A nanobody against bacterial acyl carrier protein

The starting design was a nanobody that lay across an acidic, largely helical face of bacterial acyl carrier protein. All structures and outcomes described here were computed, and none was tested by experiment.

Target sequence: MITESNRRVVKYMDEIFNKVKKIVADQLSVNEADVQIDSTFIDDLGADSLDIVELIMAFEEEFEIEIPDDAAEKIKTVKDAVDYIEKQK

Starting nanobody: QVQLQESGGGLVQAGGSLRLSCAASGTTRRILGMGWYRQAPGKEREFVATILRLGTINYADSVKGRFTISRDNAKNTVYLQMNSLKPEDTAVYYCAVTLKIGPRRGDRETYWGQGTQVTVSS

Modelled complex:
């Protein structure tokens, strides 16, 4: 059974994932369907090192957050990005 | 806009070392990376080394093992340690910064410093 508090968390995470998925698909020129929560940016989605920097900047802009370099270095997968963004809220 | 200030050039004998510095000032909010290029008389400007915001480093083959790029994260400053210098390293060395200028992939612009002369005598 989903409580109201639990339902808000699940809906919020879905919204973050959907936005991240769209950003990643647009920036890396891949289909949204190919962007899975466990996808790696480099190995699975074909990003190079400069693409990663640009992705981080796109996430900062969309979610109105700052991602320090030490945190950005740990963002390797779609899940990593979603988890970091969720923590900032 | 961004302003670049290079320093550290000069005259050195072959086998010697120099350390170049480049400080970026002004607005540095959207730096993707910084690096060094060089231009010898009568030649086109050529890539030497870059360091990206997240730490990826690239070198031209001609300088690998002899040059080391580094940066001070807090000061938007990059350094080029040049060891085992050869006469063919003689050039004006330019600091470069690449900024993200728009939202799309590849919306980038490179800004250049005024250059610092490096002369390696035989």
């Amino acid at each position: 059974m989903i409580t109201e508090s639990n339902r808000r968390v699940v809906k919020y995470m879905d919204e973050i994932f959907n936005k991240v998925k769209k950003i990643v698909a647009d920036q890396l020129s891949v289909n949204e369907a190919d962007v899975q929560i466990d996808s790696t940016f480099i190995d699975d989605l074909g990003a190079d090192s400069l693409d990663i920097v640009e992705l981080i900047m796109a996430f900062e802009e969309e979610f109105e957050i700052e991602i320090p370099d030490d945190a950005a270095e740990k963002i390797k997968t779609v899940k990593d990005a979603v988890d970091y963004i969720e923590k900032q809220k | 806009q961004v302003q670049l200030q290079e320093s550290g050039g000069g005259l050195v004998q072959a086998g010697g070392s120099l350390r170049l510095s480049c400080a970026a000032s002004g607005t540095t909010r959207r730096i993707l990376g910084m690096g060094w290029y060089r231009q010898a008389p009568g030649k086109e400007r050529e890539f030497v080394a870059t360091i990206l915001r997240l730490g990826t480093i690239n070198y031209a083959d001609s300088v690998k093992g002899r040059f080391t790029i580094s940066r001070d994260n807090a000061k938007n400053t990059v350094y080029l340690q040049m060891n085992s210098l050869k006469p063919e390293d003689t050039a004006v060395y330019y600091c470069a910064v690449t900024l993200k200028i728009g939202p799309r992939r590849g919306d980038r612009e490179t800004y250049w410093g005024q250059g610092t002369q490096v002369t390696v005598s035989s």

Residues are numbered sequentially along each chain, without an antibody numbering scheme. The binder's Leu32 in CDR1 and Leu52 and Leu54 in CDR2 covered a hydrophobic patch around the target's Leu50, Val53, Met57 and Ala72. Also in CDR2, Arg53 formed salt bridges with target Glu60 and Asp69, and Thr56 hydrogen-bonded to target Ser49. From CDR3, Lys100 and Arg108 paired with target Glu54, and Arg105 with target Asp51. Each mutant was compared with its parent sequence, the best design up to that point, and all replacements were in the binder.

The first mutant, Leu32→Thr/Arg53→His, was expected to hurt binding, and its position on the target was uncertain. Threonine offers less hydrophobic surface to target Val53 and Met57, while histidine, short and mostly neutral, is a poor stand-in for arginine between carboxylates. Either could explain the result.

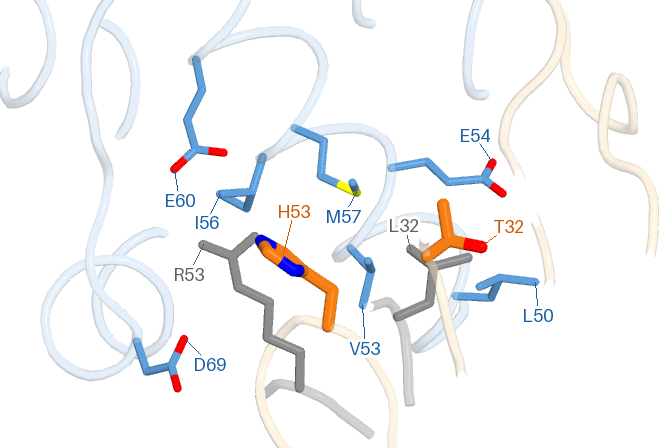
Arg53→His and Leu32→Thr near target Val53, Met57, Glu60 and Asp69, with old side chains gray, new ones orange and target residues blue. Here and below, any dashes link polar atoms that lie close in one sampled model; the text goes by what most predictions agree on, which may be fewer bonds.

Arg105→Lys/Arg108→Val was expected to help greatly. Lys105 kept the salt bridge to target Asp51 and also rested against target Gln27. Val108 gave up the arginine's contact with target Leu50 and its bridge to Glu54, while binder Arg30 gained a hold on target Met57. Smaller side chains may have let the loops settle better. This mutant became the parent sequence.

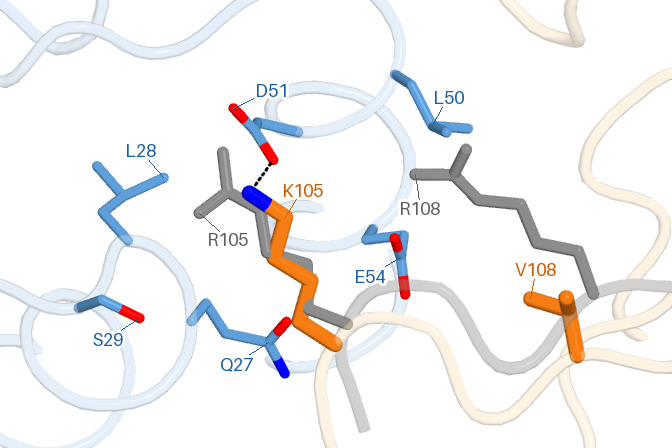
Arg105→Lys and Arg108→Val near target Gln27, Leu50, Asp51 and Glu54.

Leu54→Trp/Thr56→Ile was expected to hurt badly, and no reliable binding mode emerged. Tryptophan may have been too large for the leucine's place among target Val53, Asp69 and Ala72, and isoleucine cannot make the side-chain hydrogen bond to target Ser49.

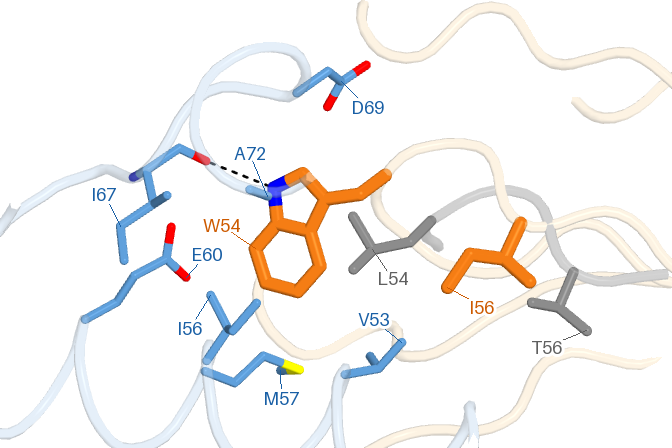
Leu54→Trp and Thr56→Ile, with target Val53, Asp69 and Ala72.

With Leu54→Phe/Val108→Thr, the change was expected to hurt. The phenyl ring kept the leucine's partners and reached target Ile52 and Ile56 as well, while Thr108 lost the valine's faint touch on target Glu54. Broader contact did not make a better design, though the contacts alone did not show why.

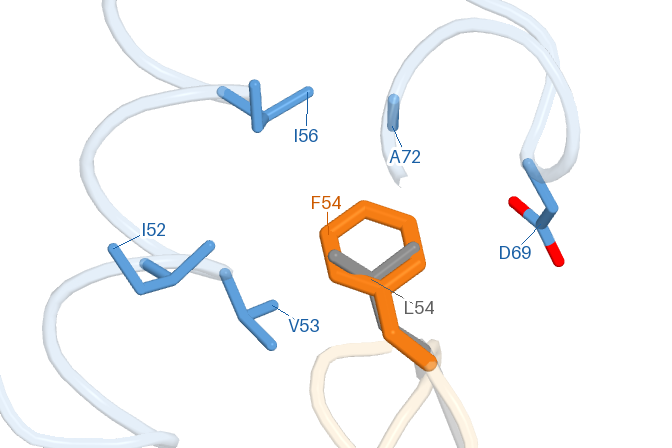
Leu54→Phe among target Ile52, Val53, Ile56, Asp69 and Ala72.

Arg30→Asp/Gly106→Thr was expected to hurt severely and could not be placed with confidence. Arg30 had paired with target Glu61, which an aspartate would tend to repel. Gly106 had hydrogen-bonded through its backbone to target Glu54, an arrangement that a branched side chain might disturb.

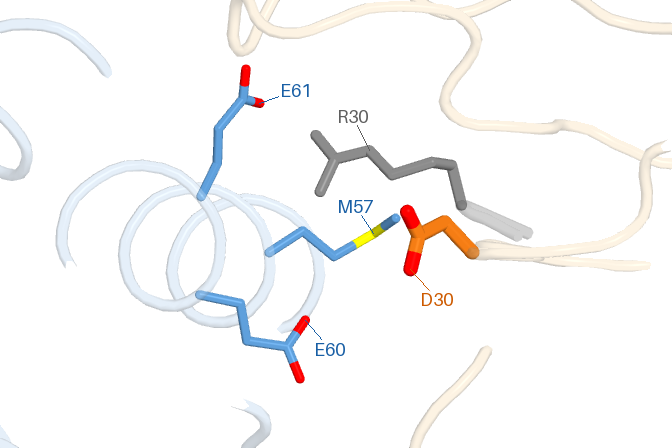
Arg30→Asp, laid onto the parent's pose, near target Met57, Glu60 and Glu61.

Arg30→Phe/Pro103→Lys was expected to help. Phe30 only grazed target Met57, giving up the arginine's backbone hydrogen bond there and its bridge to target Glu61. Where proline had made a backbone hydrogen bond to target Gln27, Lys103 lay along target Glu61 and Glu62 and formed a salt bridge with the latter. A positive charge thus still met this acidic cluster, now from CDR3. The mutant was adopted as the parent sequence.

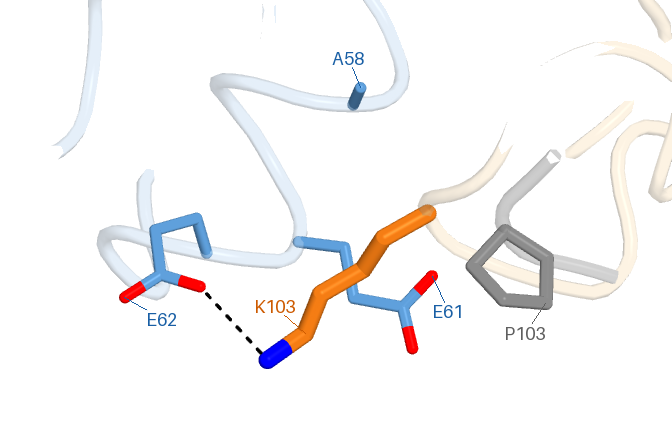
Pro103→Lys beside target Ala58, Glu61 and Glu62.

The pair Lys105→Asn/Val108→Ile was expected to hurt considerably, leaving the docking uncertain. Lys105 had rested on target Gln27, and asparagine lacks both its reach and its charge. Isoleucine added bulk where valine had just brushed target Glu54.

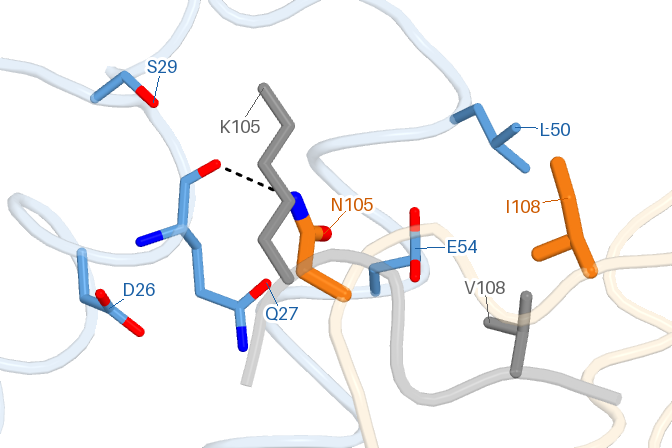
Lys105→Asn and Val108→Ile near target Asp26, Gln27 and Glu54.

Leu54→Tyr/Arg104→Gln was expected to hurt a great deal, with no dependable model of the complex. Tyrosine brought a ring and a hydroxyl to the leucine's site by target Val53 and Ala72. Arg104 had only skimmed target Asp26, Gln27 and Glu54, but its charge may have helped near these acids.

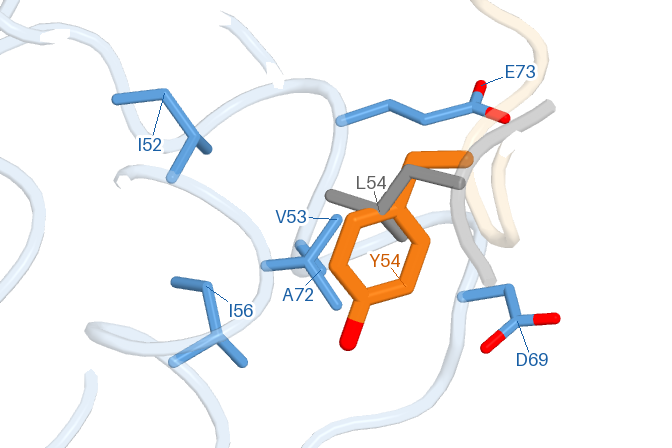
Leu54→Tyr near target Val53, Asp69, Ala72 and Glu73.

For Lys100→Leu/Arg104→Leu, the replacements were expected to hurt markedly, and the binder found no definite position. Lys100 had laid its chain against target Met57 and paired its amine with target Glu54. Leucine can imitate only the first role, and the mutant removed two positive charges facing an acidic surface.

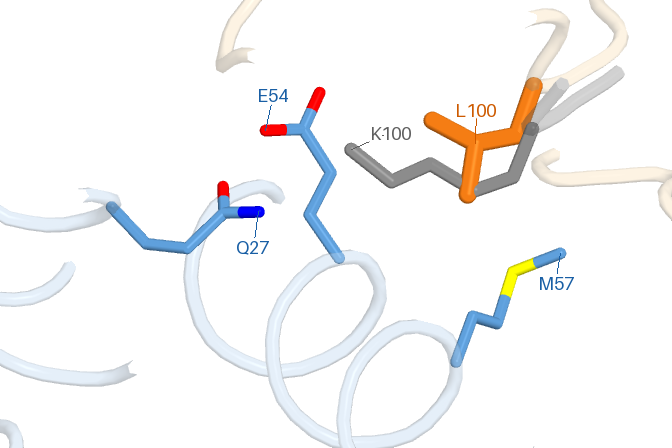
Lys100→Leu near target Gln27, Glu54 and Met57.

Leu32→Tyr/Gly102→Arg was expected to hurt badly and yielded no trustworthy pose. Leu32 had fitted against target Leu50, Glu54 and Met57, where a ring may sit less well. Gly102 had lightly met target Glu61, so arginine might seem complementary, but the loop may have needed glycine's flexibility.

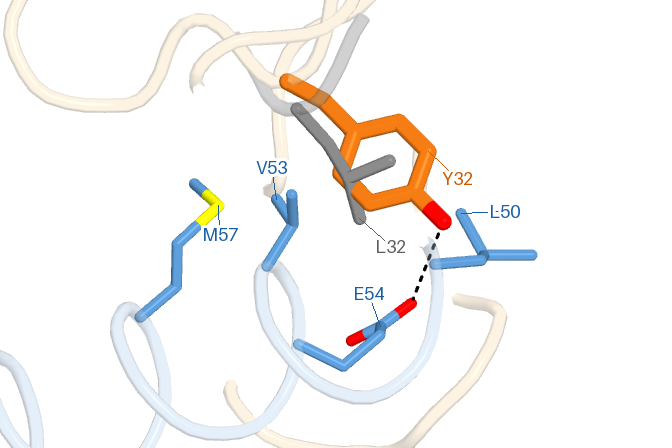
Leu32→Tyr facing target Leu50, Val53, Glu54 and Met57.

Leu32→Asn/Leu52→Phe was expected to hurt greatly. Polar Asn32 met target Val53 and Met57 but lost Leu50 and Glu54. Phe52 kept target Leu50 but lost Ser49 and Val53, and binder Lys100 no longer lay closely against target Glu54. The hydrophobic center appeared less well covered.

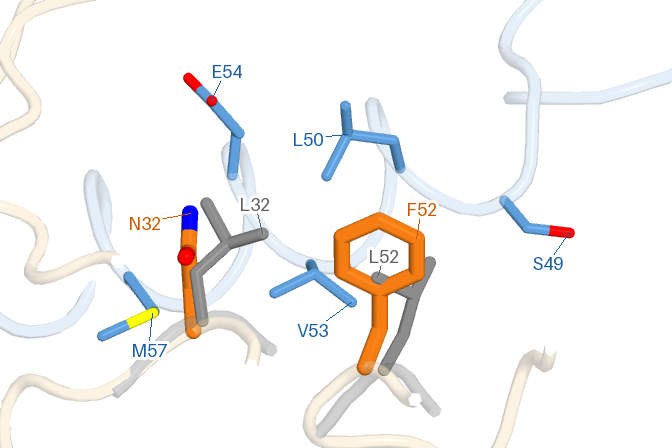
Leu32→Asn and Leu52→Phe over target Ser49, Leu50, Val53 and Met57.

Gly33→Ala/Ile101→Thr was expected to help. Neither position made a lasting contact with the target before or after, although binder Lys103 now also rested on target Ala58. Any benefit was probably indirect, perhaps through the shape of CDR1 or CDR3. This became the new parent sequence.

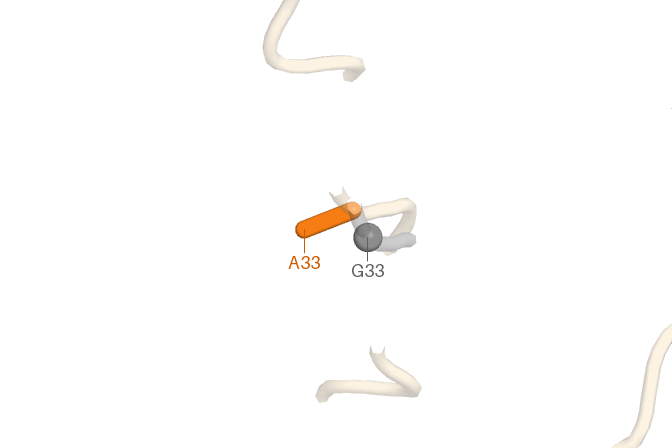
Gly33→Ala, with no target residue close enough to be drawn.

Leu32→Tyr/Leu52→Ser was expected to hurt severely. Tyr32 lost target Leu50, and the small Ser52 scarcely reached target Leu50 and Val53. Binder Arg53 also slipped off target Val53. New polar contacts from CDR3, including a bridge from Lys105 to target Asp51, apparently could not make up for the thinner hydrophobic cover.

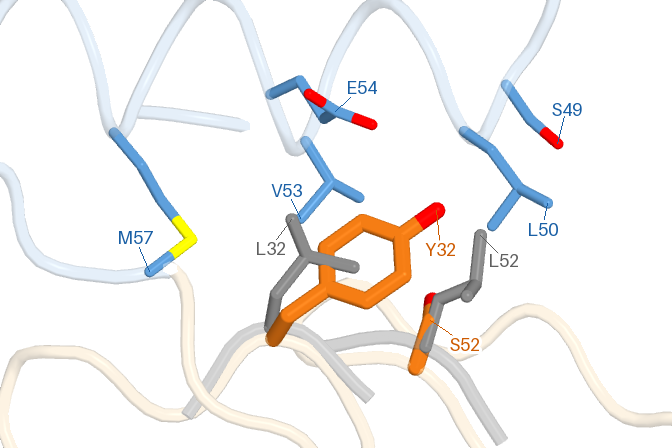
Leu32→Tyr and Leu52→Ser over target Leu50, Val53 and Met57.

The mutant Leu32→Val/Lys103→Tyr was expected to hurt considerably, and its placement was unresolved. Valine is shorter than the leucine that had spanned target Leu50 to Met57, and tyrosine cannot supply the salt bridge to target Glu62.

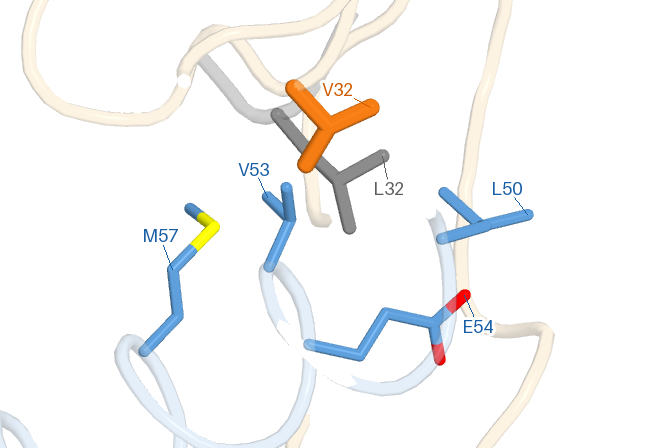
Leu32→Val facing target Leu50, Val53, Glu54 and Met57.

Arg29→Met/Arg53→Val was expected to hurt badly, with no convincing docked structure. Arg29 had been marginal, grazing target Met57. Arg53, however, had lain across target Val53 and Met57, bridged Glu60 and Asp69, and hydrogen-bonded to the backbone of Ile67. Valine can make none of those polar links, so it was the likelier cause.

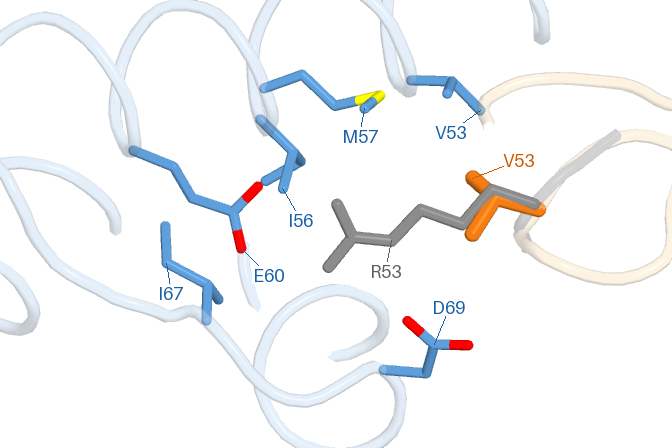
Arg53→Val, laid onto the parent's pose, near target Glu60, Ile67 and Asp69.

Lys105→Arg/Val108→Gln was expected to hurt a great deal. Arg105 bridged to target Asp51 in place of the lysine's backbone hydrogen bond to Asp26 and contact with Gln27, and Gln108 made no persistent contact. Binder Arg53, Lys100 and Lys103 lost close packing against target Met57, Glu54 and Ala58, respectively. The added salt bridge seemed to come at the cost of the wider fit.

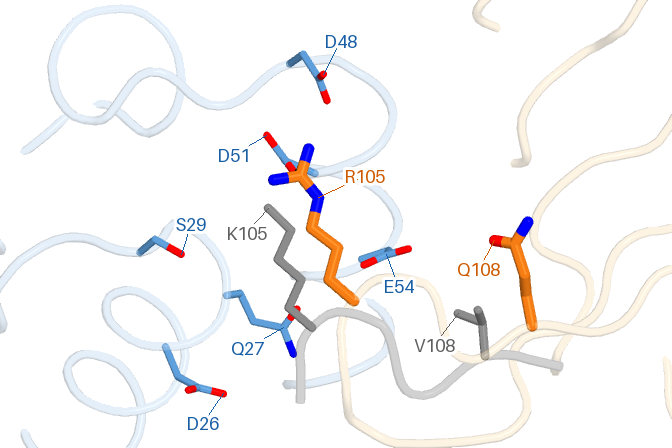
Lys105→Arg and Val108→Gln near target Asp26, Gln27, Asp51 and Glu54.

With Leu54→Met/Lys103→Tyr, the change was expected to hurt markedly. Met54 kept target Ala72 but traded Val53 and Asp69 for Ile52 and Glu73. Tyr103 retained only target Glu61, without the bridge to Glu62. The hydrogen bonds from binder Thr56 and Lys105 disappeared too, suggesting a loosening across the interface.

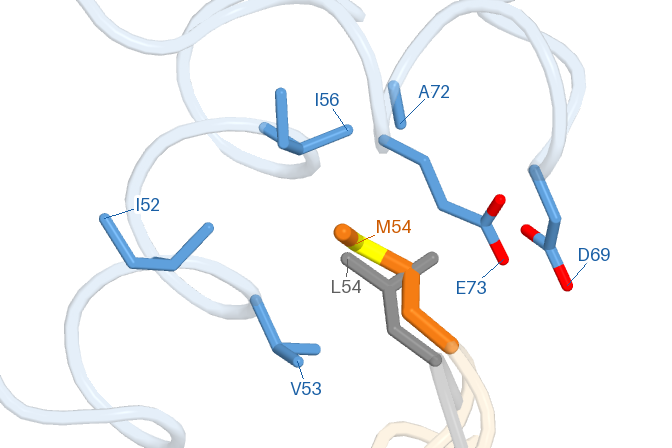
Leu54→Met near target Ile52, Val53, Ala72 and Glu73.

Phe30→Arg/Thr56→Asp was expected to make little difference, and the parent sequence was retained. Arg30 regained its hold on target Met57 and bridged Glu60 and Glu61, while Asp56 preserved the hydrogen bond to target Ser49. Both positions may be tolerant, or the arginine's gains may have been offset by a new negative charge near an acidic target.

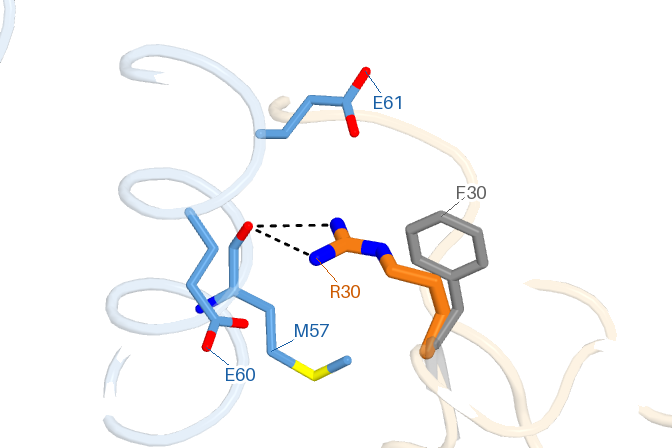
Phe30→Arg beside target Met57, Glu60 and Glu61.

Leu32→Val/Leu52→Val was expected to hurt greatly. Val32 lost target Glu54, while Val52 lost target Leu50 and hardly reached Ser49 and Val53. Binder Thr56 lost its hydrogen bond, and Arg53 and Lys103 some of their packing, although Lys105 gained a bridge to target Asp51. Hydrophobic character without leucine's length was apparently insufficient.

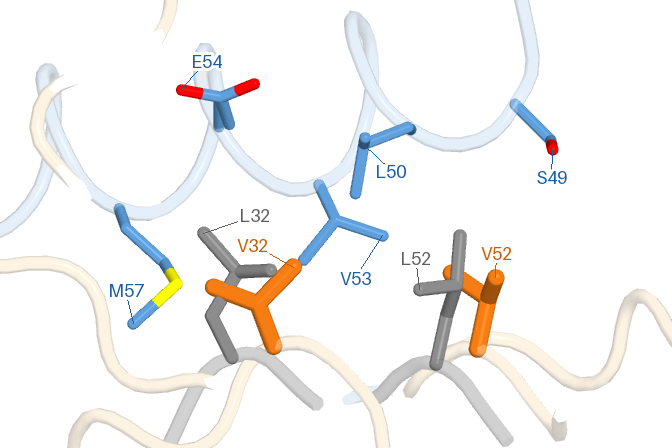
Leu32→Val and Leu52→Val over target Ser49, Leu50, Val53 and Met57.

The best design overall was the parent sequence carrying Arg30→Phe/Gly33→Ala/Ile101→Thr/Pro103→Lys/Arg105→Lys/Arg108→Val. It was predicted to be far better than the start, with a confidently modelled interface.

Final nanobody: QVQLQESGGGLVQAGGSLRLSCAASGTTRFILAMGWYRQAPGKEREFVATILRLGTINYADSVKGRFTISRDNAKNTVYLQMNSLKPEDTAVYYCAVTLKTGKRKGDVETYWGQGTQVTVSS

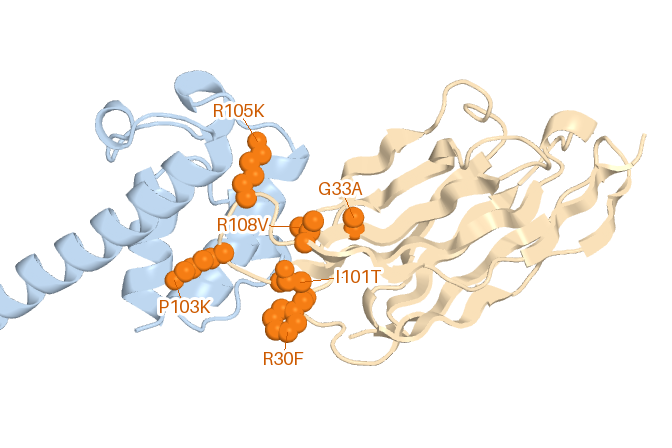
The final complex, with the target pale blue, the binder pale orange and side chains that differ from the start as orange spheres.

Because replacements came in pairs, their individual effects remained inferences. Taken together, the predictions favored leucine at binder positions 32, 52 and 54, covering the target's Leu50, Val53, Met57 and Ala72. Every mutant that altered one of these fared worse, whether the new side chain was shorter, polar, aromatic or more flexible.

Around that center, the predictions favored long, positive side chains on the binder: Arg53 for target Glu60 and Asp69, Lys100 for Glu54, Lys103 for Glu62, and Lys105 beside Asp26 and Gln27. They also favored a small hydrogen-bonding residue at binder position 56 for target Ser49, glycine at 102 and 106, valine at 108, and the Ala33/Thr101 pair behind the interface. Position 30 accommodated phenylalanine or arginine. The changes to avoid were reshaping the central leucines, stripping positive charge from Arg53 or the CDR3 lysines, and adding a salt bridge at the expense of close packing.